How does a binder grip a surface that is both oily and acidic? Our target, RecQ mediated genome instability protein 1 N-terminal domain-containing protein from Saprolegniaceae, offers a largely nonpolar helix bordered by carboxylates and a glycine-rich loop. Burying the nonpolar surface is favorable, but polar groups stripped of water need new partners.

The target sequence: MQGLSVSTTRKLFACQLVACQAIPESRSKYTYRGVDLTRAWVQGVIVATEASPQRIALDDGTGIIWVHVENVLKNTRSLSLPIGAYVMVIGPPTGREMLQAHQVMPLSVGREALWWLEVAEYWHLLVPPVIELE

Our first baseline, a 67-residue minibinder: MRTREERRKEIFYEARDIYVEIYRRALGLDGDEDVDAALSRAFFRLMAPFFEGEGLKRIMREALAEQ

Predicted starting complex, target first:
Amino acid sequence: MQGLSVSTTRKLFACQLVACQAIPESRSKYTYRGVDLTRAWVQGVIVATEASPQRIALDDGTGIIWVHVENVLKNTRSLSLPIGAYVMVIGPPTGREMLQAHQVMPLSVGREALWWLEVAEYWHLLVPPVIELE
Amino acid sequence: MRTREERRKEIFYEARDIYVEIYRRALGLDGDEDVDAALSRAFFRLMAPFFEGEGLKRIMREALAEQ
Repeated sequence: MQGLSVSTTRKLFACQLVACQAIPESRSKYTYRGVDLTRAWVQGVIVATEASPQRIALDDGTGIIWVHVENVLKNTRSLSLPIGAYVMVIGPPTGREMLQAHQVMPLSVGREALWWLEVAEYWHLLVPPVIELE
Repeated sequence: MRTREERRKEIFYEARDIYVEIYRRALGLDGDEDVDAALSRAFFRLMAPFFEGEGLKRIMREALAEQ
């Protein structure tokens, strides 16, 4: 049987990243409810920034997480990440509140409510609710 | 300037309204009060795993107070 060897990108709320569990033998491997978080896809509003190291804080309504953006900013010099911007971030978790950004893209703030539905429905399908037999 | 709580509430209600409209159309239902209430409850169940703490309880209290 031939498997597809492609990194799966997981849509996540910030609260899920905060609640993820580190795999004991690896600092870069995290799971949430038994699902590997090799690459995370998050969206949120920038509510804080730091210059050293270059990081942004994202608030998606469920929590706040930090994202390292030094490499992305170095590779895309025209990219601006001001407080108040709504952004998409894709990258691996590097801690239980931290992502290393591989991609960052500004989005319209009108996308935020739909994103809540997309993430919630994604996880509902991925980890179906437990069916109560009695 | 919006507080975190005000932004959360606005987005939550906006998401609820989108959910209700999408499923009302998809199921061919008219938008009477009983249908909207049932779809709103389904939305709350969908979102509950992600807002279980103080955030969801506050939003739920406010939503129920509007009834």

Every structure and outcome here comes from computation rather than measurement. Residues belong to the binder unless identified as the target's.

## Variant 1

Problem: Do R7W, F50E and F51N together help or hurt binding?

Solution: They are predicted to hurt greatly. In the baseline, R7 on helix 1 forms salt bridges with target D59 and E112, while F50 on helix 2 and F51 in the following loop provide aromatic packing. The variant has no reliable pose, so we cannot apportion blame.

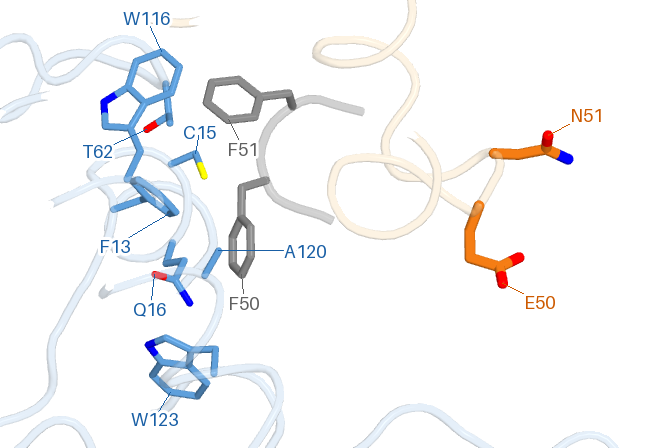
F50E and F51N overlaid on the baseline pose, old side chains gray and new orange, with target residues including F13 and W116 blue. Throughout, dashed lines are the polar contacts of just the one model drawn; the discussion ignores those that don't recur across predictions.

## Variant 2

Problem: Is F50R a downgrade?

Solution: No, it is predicted to be a lateral move. Arginine keeps target F13 and A120, exchanging target C15 and Q16 for W123. Its long stem may partly replace the ring.

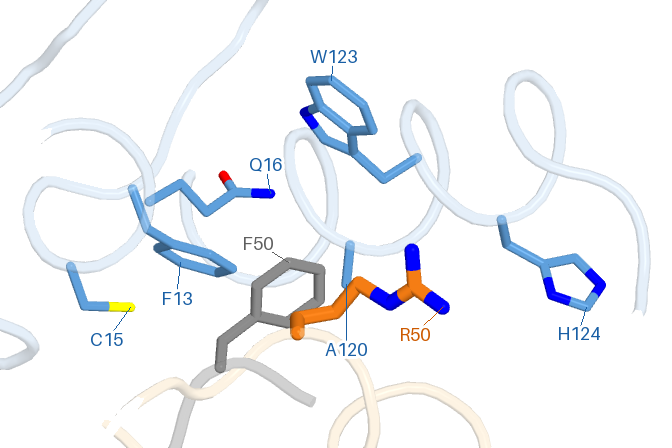
F50R near target F13, A120 and W123.

## Variant 3

Problem: True or false: combining R7H, E14W and F50S beats the baseline.

Solution: False; it is expected to fall far short. No dependable complex emerges. Shortening R7 and F50 may sacrifice salt bridges and packing, while tryptophan could crowd target A113.

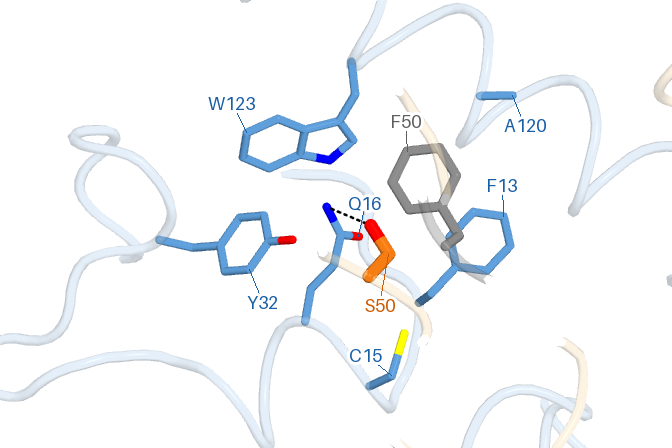
F50S near target F13, Q16 and A120.

## Variant 4

Problem: Would M60L make the binder better?

Solution: Probably not; the prediction looks unchanged. Neither nonpolar side chain at this helix 3 position steadily touches the target.

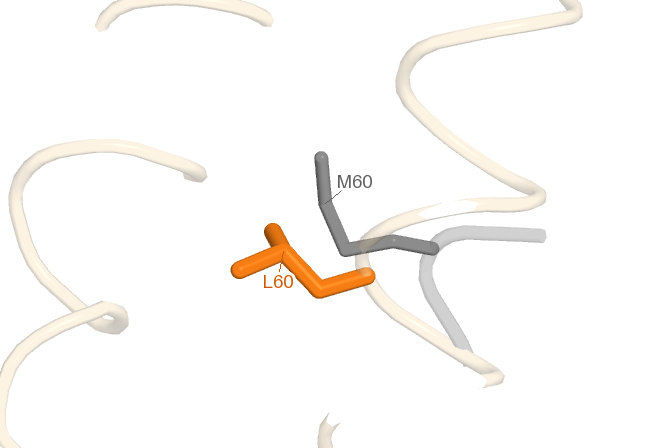
M60L, with no target residue close enough to draw.

## Variant 5

Problem: Is E14D likely to strengthen binding?

Solution: No, it is modelled as neutral. E14 on helix 1 rests against target A113, which the shorter aspartate only grazes. That contact apparently contributes little.

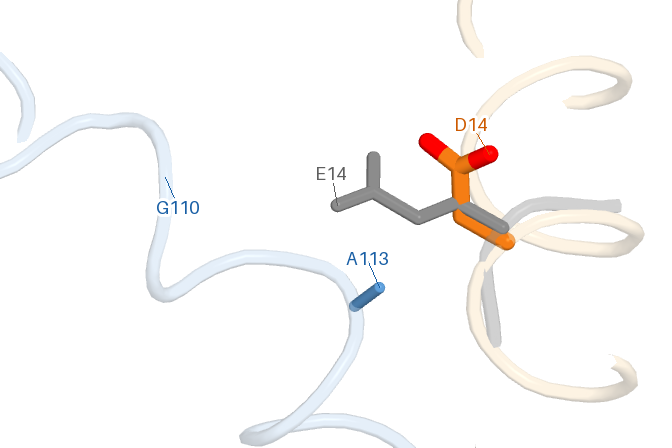
E14D near target G110 and A113.

## Variant 6

Problem: How do R7H, F12I and F43L together affect affinity?

Solution: Predicted affinity drops sharply. H7 hydrogen-bonds to target E112 but loses the salt bridges. I12 on helix 1 and L43 on helix 2 still meet target W116 and L117, respectively, perhaps less snugly than the rings. Any of these substitutions could contribute.

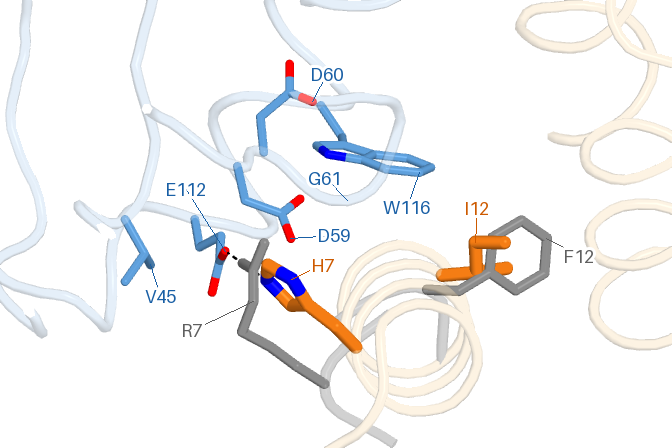
R7H and F12I near target D59, E112 and W116.

## Variant 7

Problem: Does R7L help or hurt binding?

Solution: Neither, by prediction. Leucine loses arginine's contacts with target V45, D59 and E112. However, neighboring R8 trades its hydrogen bond to target G61 for a salt bridge with target D59, which may compensate.

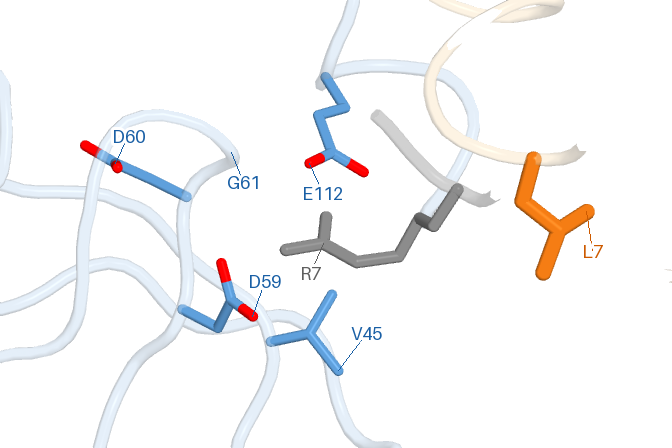
R7L near target V45, D59 and E112.

## Variant 8

Problem: Is the combination R4V, F12K and I18E a downgrade?

Solution: Yes, a large predicted one, without a trustworthy pose. These helix 1 substitutions remove the arginine paired with target D59 and put charges where nonpolar residues cover target W116 and L117. Either could be costly.

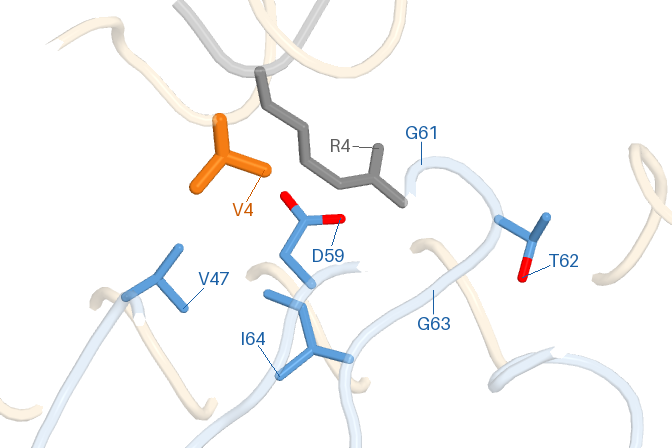
R4V near target V47, D59 and I64.

## Variant 9

Problem: True or false: I11K outperforms the baseline.

Solution: False; they are predicted to roughly tie. Like isoleucine at this helix 1 position, lysine lies against target E112, A113 and W116, plausibly using its hydrocarbon stem.

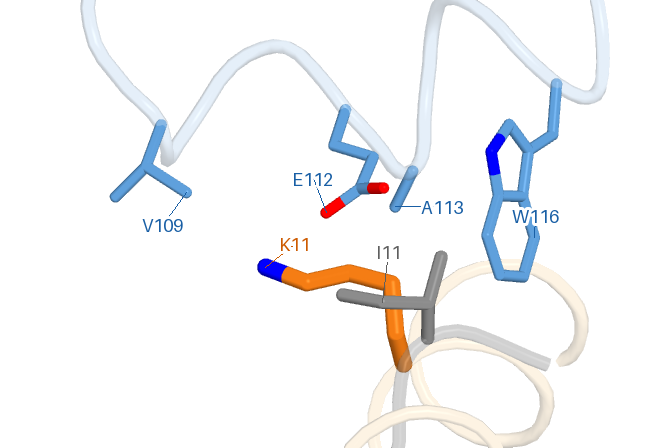
I11K near target E112, A113 and W116.

## Variant 10

Problem: Would E14M improve the binder?

Solution: Probably not; it computes about the same. Methionine preserves the contact with target A113, suggesting that no charge is needed here. The starting design remains our baseline.

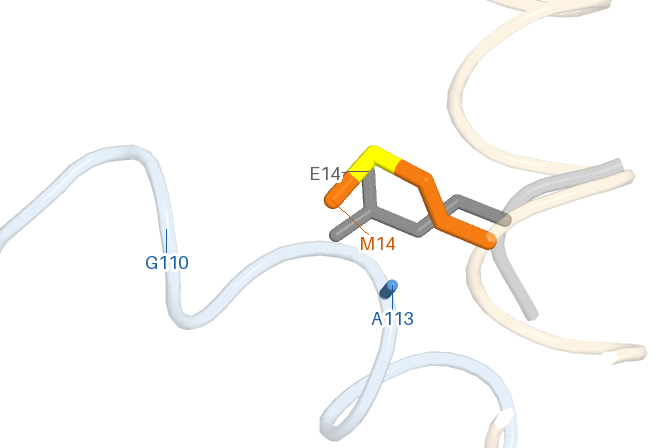
E14M near target G110 and A113.

## Variant 11

Problem: Is R8Q likely to strengthen binding?

Solution: Yes, the predicted gain is large, and this becomes the baseline. Glutamine keeps arginine's packing and backbone hydrogen bond with target G61. Elsewhere, A15, M47 and L56 gain contacts with target L117, F13 and T62, respectively, while R4, F50 and F51 lose some packing. A shorter, neutral side chain may let the binder settle better, though the local contacts do not explain the gain.

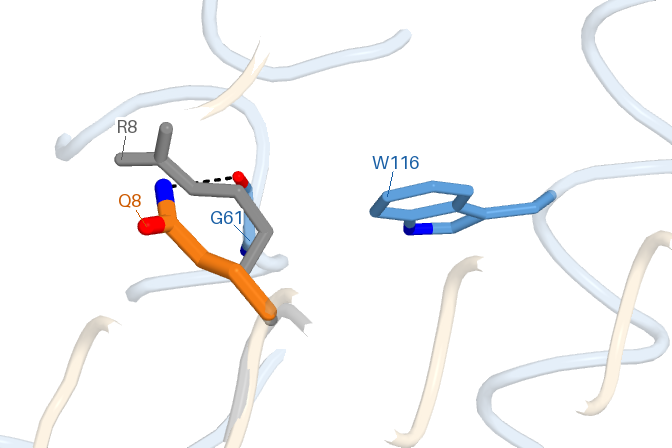
R8Q near target G61 and W116.

## Variant 12

Problem: What does R7K do to affinity?

Solution: Computed affinity decreases. Lysine retains the hydrogen bond to target D59's backbone and the bridge to target E112, but loses the D59 bridge and packing against target V45 and D59. Arginine's broad tip seems better at spanning both acids, and R8 is no longer there to compensate.

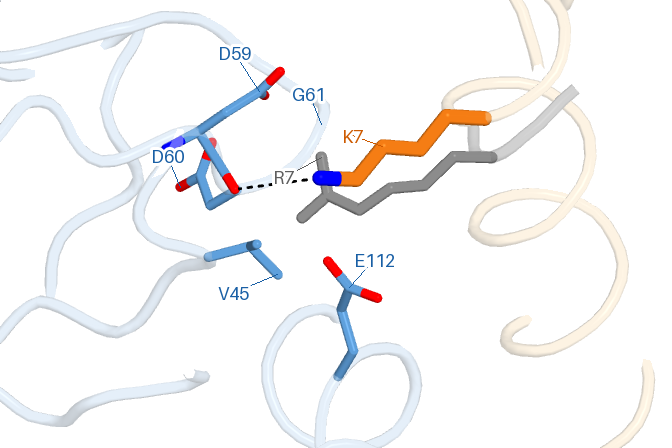
R7K near target V45, D59 and E112.

## Variant 13

Problem: Do R4T, F51Y and E52M together help or hurt?

Solution: They hurt predicted binding. T4 loses the salt bridge to target D59, and Y51 leaves target W116. In the loop, M52 newly reaches target C15, apparently without repaying those losses.

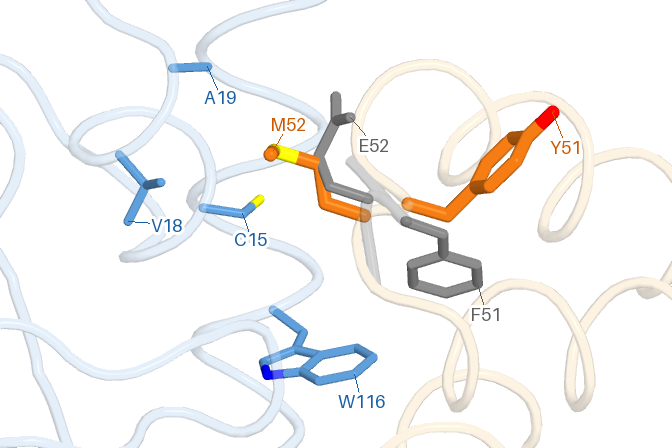
E52M and F51Y near target C15 and W116.

## Variant 14

Problem: Should we consider R2Y, M47W and F51W together a downgrade?

Solution: Yes, a steep one in the prediction. In the baseline, R2 near the chain's start brushes target E112, while M47 on helix 2 and F51 adjoin target W116. Larger rings may overcrowd that patch, but no credible pose is available to check.

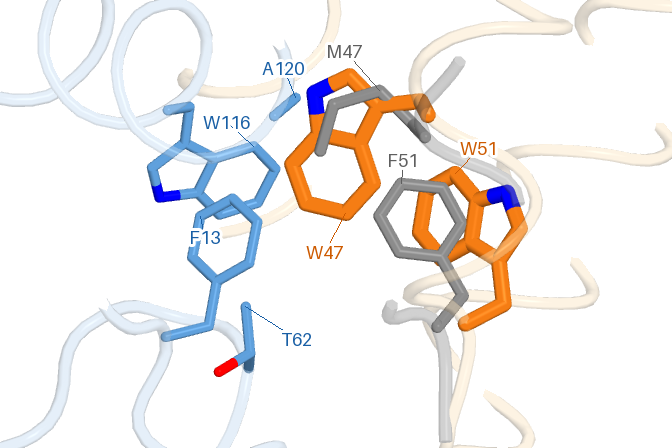
M47W and F51W near target F13 and W116.

## Variant 15

Problem: True or false: combining R4V, I11W and L56Y beats the baseline.

Solution: False; it is expected to do much worse. V4 trades its salt bridge for target V45 and V47, and Y56 on helix 3 leaves target T62 and W116. W11 reaches target V45 and Y86, possibly displacing R7, which loses its backbone hydrogen bond to target D59 and its bridge to target E112.

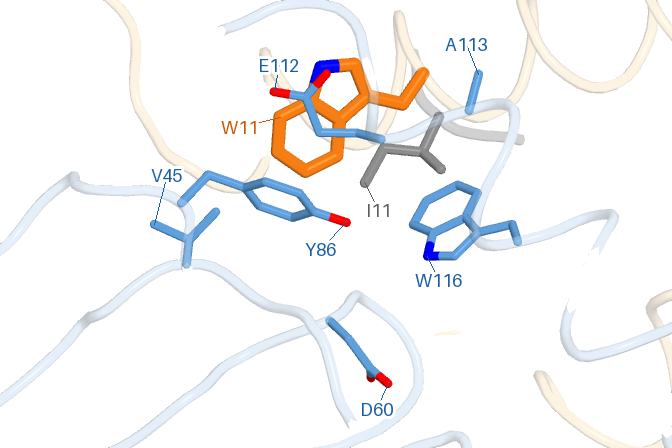
I11W near target V45, Y86, E112 and W116.

## Variant 16

Problem: Would E10A, R45A and G53D together make the binder better?

Solution: Probably, yes; the prediction improves, and all three enter the baseline. Positions 10 on helix 1 and 45 on helix 2 make no steady target contact before or after, and D53 in the loop only skims target G61 and T62. Contacts leave the gain unexplained, although alanine may stabilize the helices.

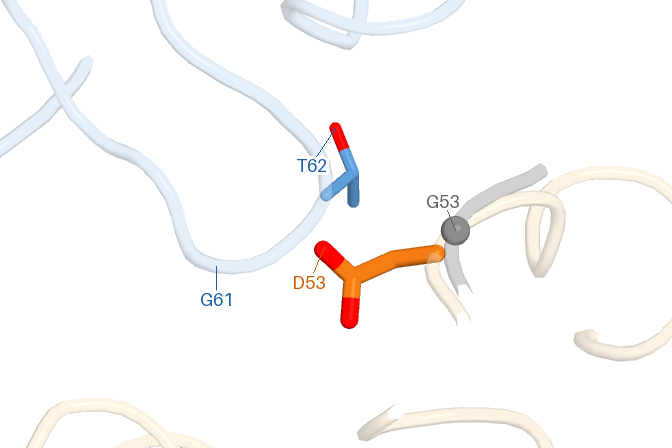
G53D near target G61 and T62.

## Variant 17

Problem: Is D53Y likely to strengthen binding?

Solution: No, modelled binding weakens greatly. Tyrosine merely grazes target T62, while A15 and Y23 lose packing against target W116 and E121, respectively. The bulky ring may alter the loop and shift the binder.

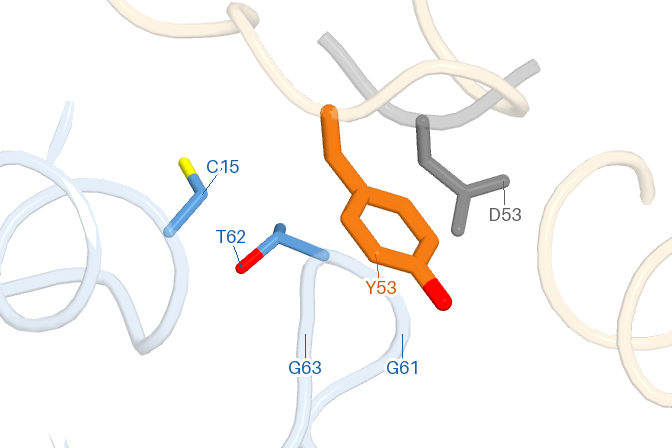
D53Y near target C15, G61 and T62.

## What the target wants

The best design is variant 16, carrying R8Q, E10A, R45A and G53D. It is predicted to bind far better than the start, with a confidently modelled interface.

Its sequence: MRTREERQKAIFYEARDIYVEIYRRALGLDGDEDVDAALSRAFFALMAPFFEDEGLKRIMREALAEQ

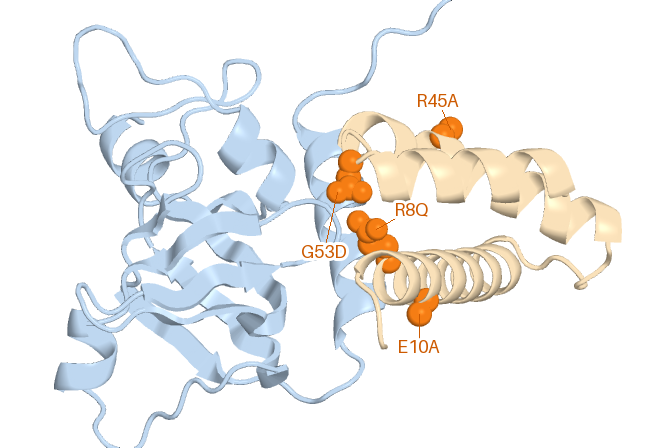
The final complex, target pale blue and binder pale orange, with substituted side chains as orange spheres.

The predictions favor a nonpolar face over the target helix bearing A113, W116, L117 and A120. It comprises I11, F12, A15, I18, Y19, F43, L46, M47, F50, F51 and L56, with Y23 hydrogen-bonding to target E121 alongside. Few are tested singly, but positions 11 and 50 tolerate long, positively charged side chains, and nearby position 14 accepts an acid or methionine.

At the polar edge, the predictions favor arginines at 4 and 7 facing the target's acids, glutamine at 8 against target G61, and aspartate over tyrosine at 53. They argue against lysine at 7 beside Q8, and against combinations that strip away salt bridges and aromatic packing or introduce bulkier rings around target W116.